The binder covered a largely helical surface on a virion structural protein from Wellingtonvirus wellington, or possibly on one domain of that protein. This surface combined exposed hydrophobic side chains with polar and charged groups, and it extended into neighbouring loops.

Target sequence: MSTTRINYDLVVQELTRNMYPLDHTVVHACNMSLAQRLLAFRTVRFGAGRQQGITEWLAEDFVRNEGHSLVLQTSNELRADLRYRILAKSNEAKVDSGMFLARDIPDYVKHLKFNRVYIDDAGHYFNLFKLSKVYEHLATCTTDDVIIYHLN

Starting binder, a 71-residue minibinder: SALEREFAALAKEFQPLFKGLEKKLGELFSQRVRGQEPDVTDADIAAYDRLMAVLRRLQELAKEMRAARRQ

Co-folded model of the target and the binder:
């Protein structure tokens, strides 16, 4: 029997099945910050690891996304690896037109609204960058239907 | 009403539960960088499950309370 790669599209579909639109009554009653709203309603976490095909799935999902994608990573080596995988599935125009790879959210892209955010190696990333501060920044540059992935 | 009392009680639980989760996630992130095995306990899983249940129930109650006002 051959090893079967995890079907991450089905996993993501199941994890997002009950993502609700923002409910203002709940947000008000809980006194949620914008950052808390994103973490509570728009964040998906799964931790298959790199040897389980998660980086390849990220590259595939990036290519499929018609909106703006933001990838947050901890090193240029991780960024170069992901860029290589995306180029293998598309072209430089796709990479340059729809994706901004950053350790941090750059000032020159704060006017864009990202509908997908991928936090690659999220455990390590949030040890270096405080989760609440990252989410405060994400709240300023994401769409209402954003999906934020914590990939481990 | 009973619905409103349940809603208010659950809404008060959100911030302490969320803050507890944030603190635990910070501890787990630190362990990963130090090369340590993540120390996720049954209590941590239960706290996360409770937070998710609270959020789900709050959304259900908000819908029920809106429906009750339409009568």
């Amino acid at each position: 029997m051959s090893t079967t790669r995890i079907n991450y599209d089905l996993v993501v579909q199941e994890l997002t099945r009950n993502m609700y639109p923002l409910d203002h009554t709940v947000v008000h009653a809980c006194n949620m910050s914008l950052a808390q709203r994103l973490l509570a309603f728009r964040t998906v976490r799964f931790g298959a690891g790199r040897q389980q095909g998660i980086t390849e799935w990220l590259a595939e999902d990036f290519v499929r996304n018609e909106g703006h994608s933001l990838v947050l990573q901890t090193s240029n080596e991780l960024r170069a690896d992901l860029r290589y995988r995306i180029l293998a599935k598309s072209n430089e125009a796709k990479v340059d037109s729809g994706m901004f790879l950053a350790r941090d959210i750059p000032d020159y892209v704060k006017h864009l609204k990202f509908n997908r955010v991928y936090i690659d190696d999220a455990g390590h990333y949030f040890n270096l960058f405080k989760l609440s501060k990252v989410y405060e920044h994400l709240a300023t540059c994401t769409t209402d239907d954003v999906i934020i992935y914590h990939l481990n | 009403s009973a619905l409103e009392r349940e809603f208010a009680a659950l809404a008060k639980e959100f911030q302490p539960l969320f803050k507890g989760l944030e603190k635990k996630l910070g501890e787990l992130f630190s362990q990963r960088v130090r090369g340590q095995e993540p120390d996720v306990t049954d209590a941590d899983i239960a706290a996360y499950d409770r937070l998710m249940a609270v959020l789900r129930r709050l959304q259900e109650l908000a819908k029920e309370m809106r429906a009750a006002r339409r009568q």

All structures and outcomes came from computation, with interfaces scored in a model and nothing measured in the laboratory. Each round introduced one or two mutations into the running best and compared the variant with it.

In the starting model, the binder's first helix supplied most of the contacts. Its Phe7 lay against target Thr25, Val26 and Ala29, its Phe14 against target Cys30 and Met32, and its Phe18 against target Gln36 and Leu39. From the second helix, binder Leu58 met target Val26.

## Round 1: Phe14Tyr/Arg32Lys

The first-helix pair Phe14Tyr/Arg32Lys left the score about level, and the starting design remained the running best. Tyr14 kept the contacts with target Cys30 and Met32 and added a hydrogen bond to Gln36. Lys32 lost the arginine's salt bridge to target Asp121 and only grazed Leu128 and Phe129 as the binder shifted. A gain and a loss may have cancelled, but neither mutation was tested alone.

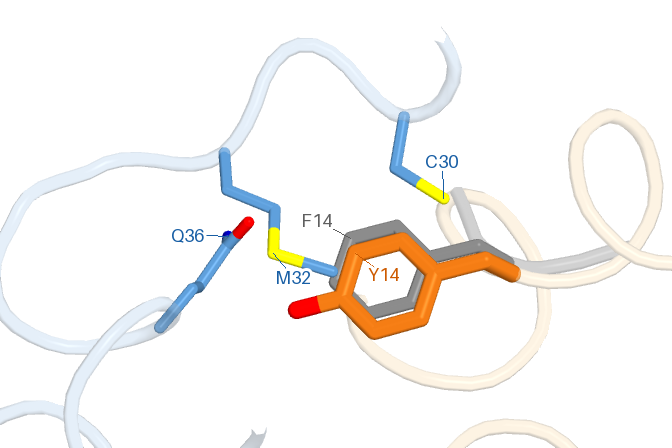
Phe14Tyr beside target Cys30, Met32 and Gln36, with the old binder laid onto the new pose and the old side chain in gray, the new one in orange and target residues in blue. Each close-up shows one of several predicted models, with close polar atoms joined by dashes; the discussion ignores those that don't recur across predictions.

## Round 2: Leu21His/Arg32Glu

Leu21His/Arg32Glu, also in the first helix, was superior by the score and became the running best. Leu21 had made no steady contact, and His21 merely brushed target Ala40. Position 32 changed partners: arginine had paired with target Asp121, whereas glutamate formed a salt bridge with Arg45 and hydrogen bonds to His150 and Asn152. The binder's Leu28 backbone also bonded to target Arg45. This polar network was a plausible source of the gain, although a contribution from His21 could not be excluded.

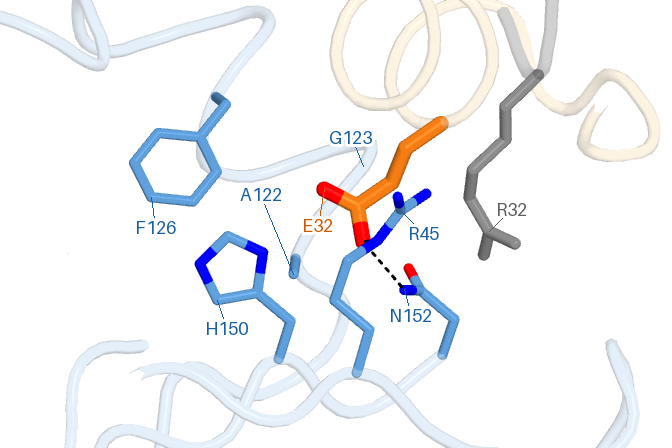
Arg32Glu near target Arg45, His150 and Asn152, with the old binder laid onto the new pose.

## Round 3: Leu55Phe

With Leu55Phe in the second helix, the design was less likely to bind, by the model, and the mutation was dropped. The ring kept leucine's contacts with target Leu22 and Phe41 and also reached Val26. Elsewhere, new hydrogen bonds formed to target Tyr20 and Thr25, but those from binder Leu28 to target Arg45 and from binder Glu32 to target His150 disappeared. The bulkier side chain may have disturbed the fit further along the interface.

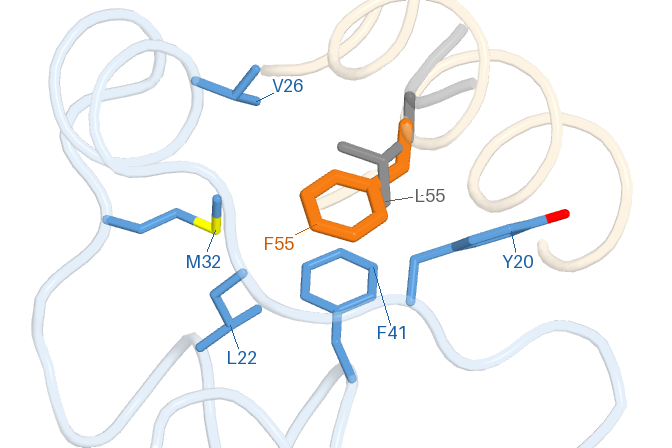
Leu55Phe among target Leu22, Val26 and Phe41.

## Round 4: Phe29Asn

Phe29Asn produced a design that was more likely to bind, by the model, and it was carried forward. The first-helix phenylalanine had touched target Leu39, Leu131 and His150, while asparagine retained only Leu131. Binder Leu25 now reached target Leu39, and binder Glu32 gained contact with Ala122 but lost its salt bridge to Arg45. A smaller residue may have let its neighbours settle better, though the contacts did not clearly explain the gain.

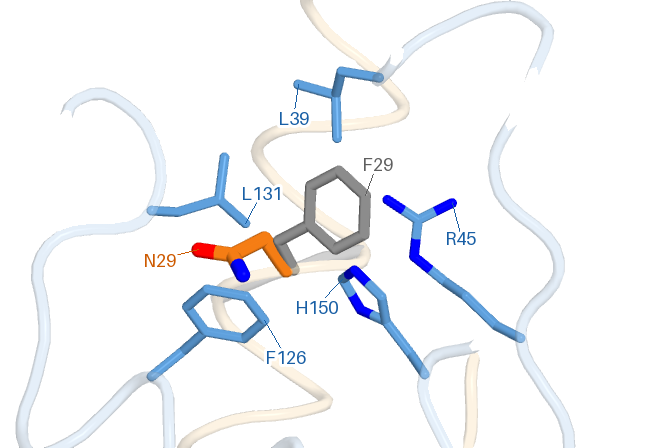
Phe29Asn near target Leu39, Leu131 and His150.

## Round 5: Glu32Tyr/Leu55Tyr

Glu32Tyr/Leu55Tyr was far inferior by the score and was discarded. Glu32 had hydrogen-bonded to target His150 and Asn152, and Leu55 had rested against target Leu22 and Phe41. The model could not place the variant reliably, so its contacts were unknown. Either large ring could have crowded its site.

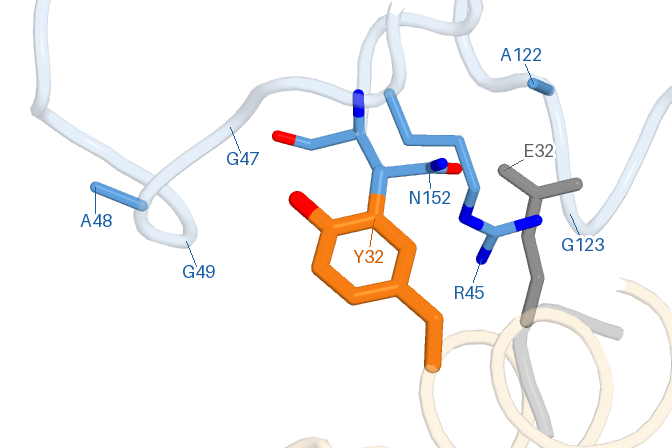
Glu32Tyr near target Arg45, Ala122, Gly123 and Asn152.

## Round 6: Leu25Trp

The score rated Leu25Trp inferior to the running best, which stayed in place. Leucine, in the first helix, had lain against target Leu39 and Ala40. Tryptophan kept Leu39 and traded Ala40 for Thr43 and Arg45, while binder His21 bonded to the target's Ala40 backbone and binder Glu32 regained its salt bridge to Arg45. These added contacts did not account for the decline, and the ring may simply have fitted less well than leucine.

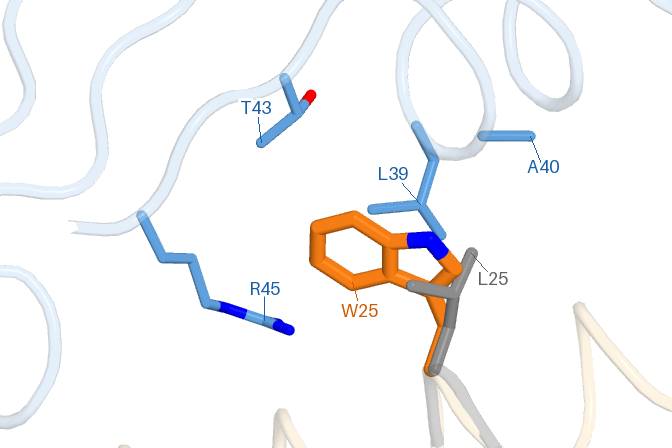
Leu25Trp beside target Leu39, Ala40, Thr43 and Arg45.

## Round 7: Leu25Phe

Leu25Phe made the design much less likely to bind, by the model, and was not kept. Where leucine had contacted target Leu39 and Ala40, the variant gave no dependable binding arrangement. Size alone could not explain this, since the larger tryptophan had done less harm. Both results suggested that the site preferred a branched aliphatic side chain to a flat ring.

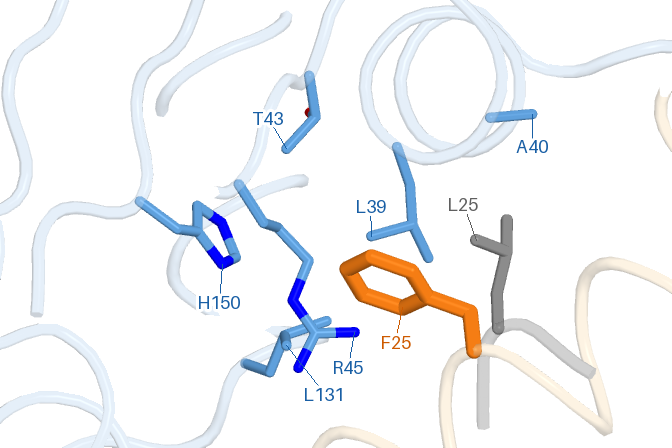
Leu25Phe near target Leu39, Ala40, Thr43 and Arg45.

## Round 8: Glu32Gln

Glu32Gln scored on a par with the running best, and glutamate was retained. Glutamine preserved the hydrogen bond to target Asn152 and the contact with Ala122, added Gly123 and lost His150. Binder Leu51 also parted from target Phe41. Because glutamine has glutamate's length without its charge, reach and hydrogen bonding appeared to matter more here than a negative charge.

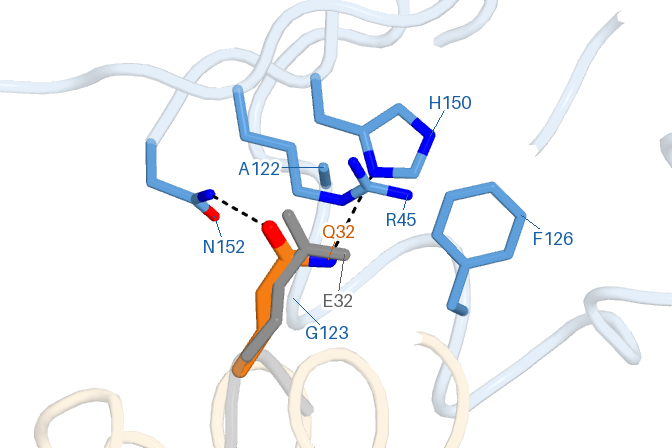
Glu32Gln among target Ala122, Gly123, His150 and Asn152.

## Round 9: Ala11Ser/Glu32Asn

By the score, Ala11Ser/Glu32Asn was greatly inferior, and the running best stood. Ala11, in the first helix, had only skimmed target Ala29, while Glu32 had bonded to target His150 and Asn152. The variant's position on the target was too uncertain to assign contacts. Asparagine, one carbon shorter than glutamine, may have fallen short of Asn152, but the new serine hydroxyl could also have been responsible.

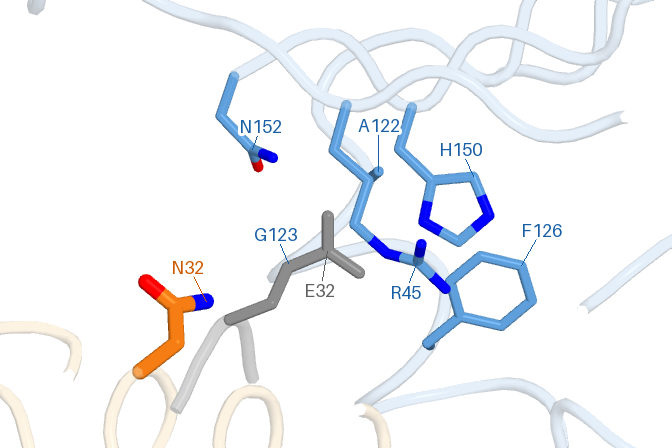
Glu32Asn near target His150 and Asn152, with the variant laid onto the earlier design's pose.

## Round 10: His21Phe/Glu32Val

The model judged His21Phe/Glu32Val far less likely to bind, and both mutations were set aside. Phe21 reached target Leu39 and Arg45, where histidine had just brushed Ala40. Val32, whose side chain cannot form hydrogen bonds, held no steady contact in place of glutamate's bonds to target His150 and Asn152. The binder shifted, and its Phe18 lost target Met32 and Phe41. Either substitution could have driven the shift.

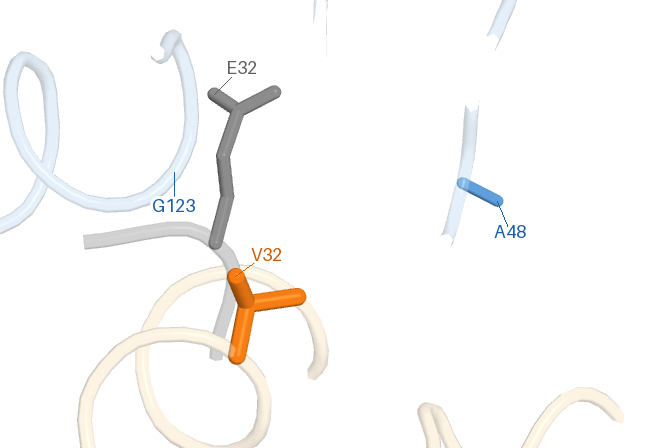
Glu32Val near target Ala48 and Gly123, with the old binder laid onto the new pose.

## Round 11: Leu25Tyr/Val33Pro

Leu25Tyr/Val33Pro proved markedly inferior by the score and was rejected. Tyr25 touched target Leu131 instead of Leu39 and Ala40, and Pro33 lost valine's contacts with target Phe126 and Asn127. The binder moved, again separating its Phe18 from target Met32 and Phe41. Rings had already fared poorly at position 25, and proline, which lacks a backbone amide hydrogen, may have distorted the first helix. Their effects could not be separated.

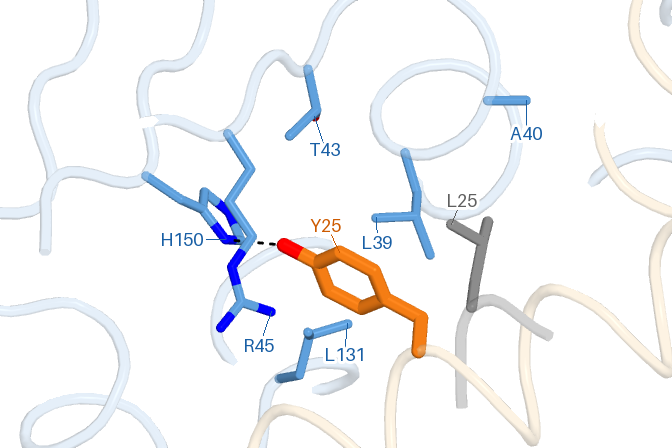
Leu25Tyr near target Leu39, Ala40 and Leu131.

## Round 12: Gln59Val

Gln59Val, in the second helix, left the design less likely to bind, by the model, so glutamine stayed. Gln59 had hydrogen-bonded to the backbone of target Pro21 and Asp23 and lain against Leu22 and Asp23. Valine touched only target Tyr20, and in the shifted complex binder Phe18 lost target Met32 and Phe41. The side-chain amide had probably helped hold the binder against this target loop.

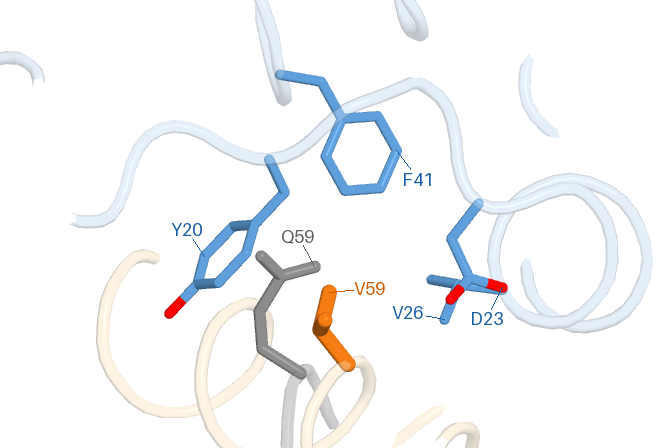
Gln59Val near target Tyr20, Asp23 and Val26, with the old binder laid onto the new pose.

## Round 13: Leu51Val/Gln59Asn

The second-helix pair Leu51Val/Gln59Asn was essentially equivalent by the score and was not adopted. Val51 touched target Phe41 as leucine had. Asn59 kept the hydrogen bonds to the backbone of target Pro21 and Asp23, along with the Leu22 contact. Taken with the valine result at position 59, this suggested that the amide mattered more than the exact length of the side chain.

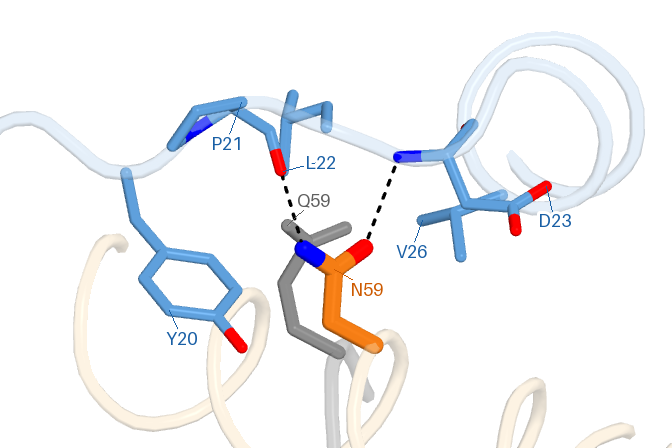
Gln59Asn beside target Pro21, Leu22 and Asp23.

## Round 14: Val33Ile

After Val33Ile the design was about as likely to bind as before, by the model, and valine was kept. Both β-branched side chains rested against target Phe126 and Asn127. The extra carbon was evidently tolerated but found no new partner.

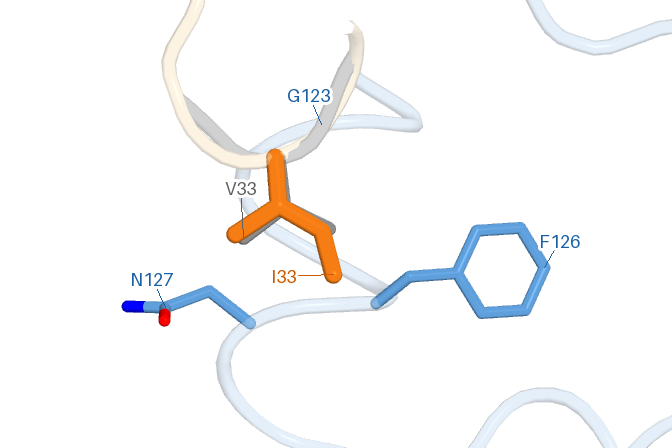
Val33Ile beside target Phe126 and Asn127.

## Round 15: Glu22Ile

Glu22Ile, in the first helix, was superior by the score and became the running best. Glutamate had hydrogen-bonded to target Gln36, whereas isoleucine lay against that same residue. Binder Phe7 gained contact with target Thr25, and binder Gln15 moved its hydrogen bond from the backbone of target Cys30 to that of Ala29. Binder Glu32 lost its bond to target His150. Nonpolar contact may have suited this spot better than a charged group, which is costly to shield from water.

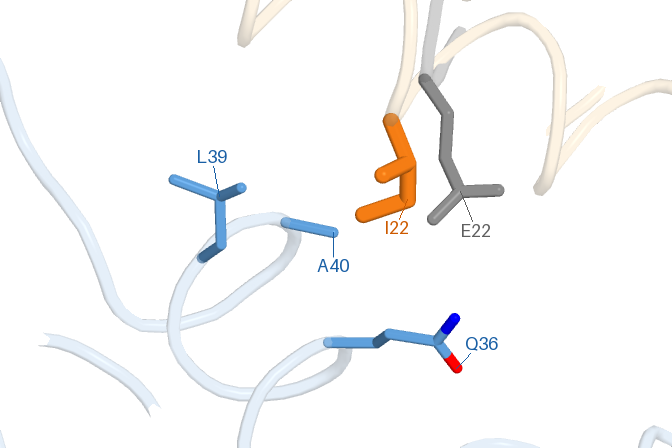
Glu22Ile near target Gln36, Leu39 and Ala40.

## Round 16: Gln31Asn

Gln31Asn made no appreciable difference to the score, and the running best was unchanged. Neither amide at this first-helix position touched the target steadily, which probably explained the indifference. A new contact between binder Ala62 and target Asp23 brought no evident benefit.

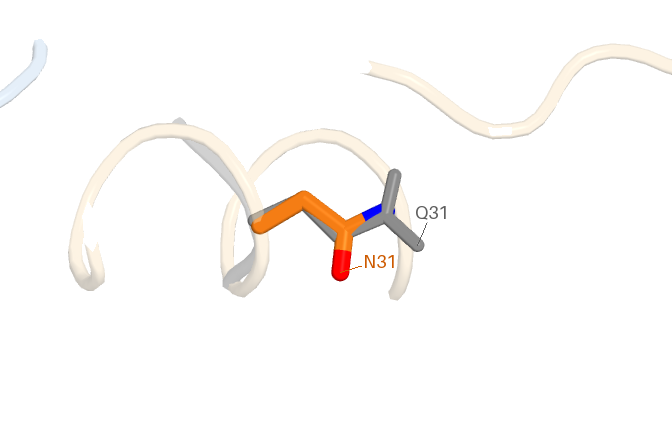
Gln31Asn, with no target residue close enough to be drawn.

## Round 17: Arg66Gln

By the model, Arg66Gln in the second helix was roughly as likely to bind as the running best, and arginine was retained. Its salt bridge with target Asp23 gave way to a glancing glutamine contact, while binder Ala62 came against Asp23. The salt bridge thus seemed dispensable, perhaps because water competes well for charges at the edge of an interface.

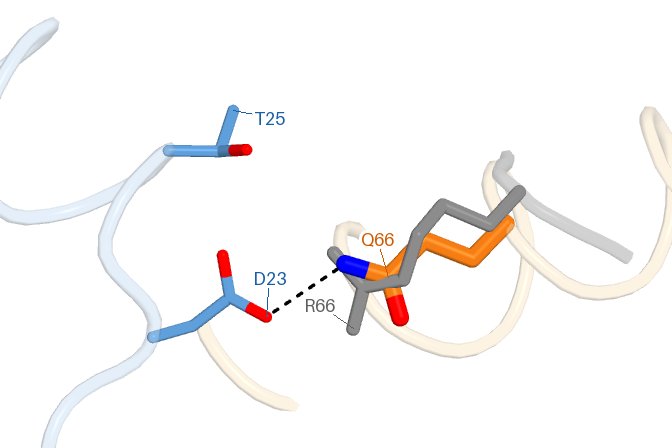
Arg66Gln near target Asp23 and Thr25.

## The final design and the target's preferences

The best design overall came from round 15 and carried Leu21His/Glu22Ile/Phe29Asn/Arg32Glu. It was far superior to the start by the score, and its interface was predicted with confidence.

Final binder sequence: SALEREFAALAKEFQPLFKGHIKKLGELNSQEVRGQEPDVTDADIAAYDRLMAVLRRLQELAKEMRAARRQ

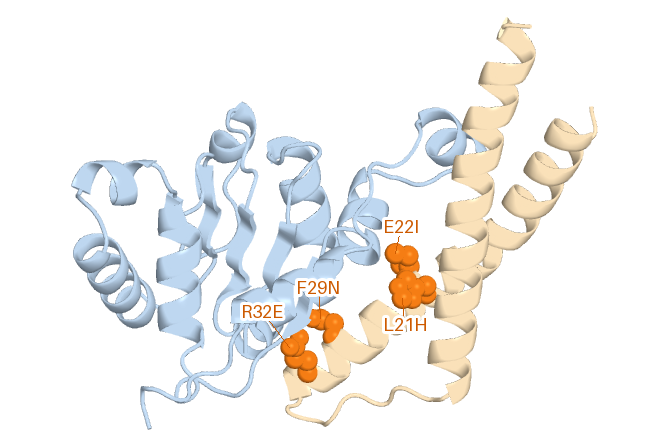
The final complex, with the target in pale blue, the binder in pale orange and the side chains that differ from the start as orange spheres.

The predictions favored a mostly hydrophobic face on the binder's first helix. Phe7 covered target Thr25, Val26 and Ala29, Phe14 covered target Cys30 and Met32, and Phe18 covered target Met32, Gln36, Ala40 and Phe41, although none of these three was varied alone. Further along, the model preferred branched aliphatic residues: isoleucine at 22 against target Gln36, leucine at 25 against Leu39, and valine or isoleucine at 33 against Phe126 and Asn127. On the second helix, Met52, Leu55 and Leu58 covered the patch formed by target Leu22, Val26 and Phe41.

Polar residues were favored at three binder positions. Position 32 did best with glutamate or glutamine reaching target Asn152, position 59 with an amide bonding to the backbone of target Pro21 and Asp23, and position 29 with asparagine in preference to phenylalanine. Binder positions 31 and 66 tolerated the changes tried.

The predictions argued against aromatic rings at binder positions 25 and 55 and against removing the amide at 59. Tyrosine, asparagine or valine at 32 and proline at 33 also looked risky, although each was seen only alongside a second mutation.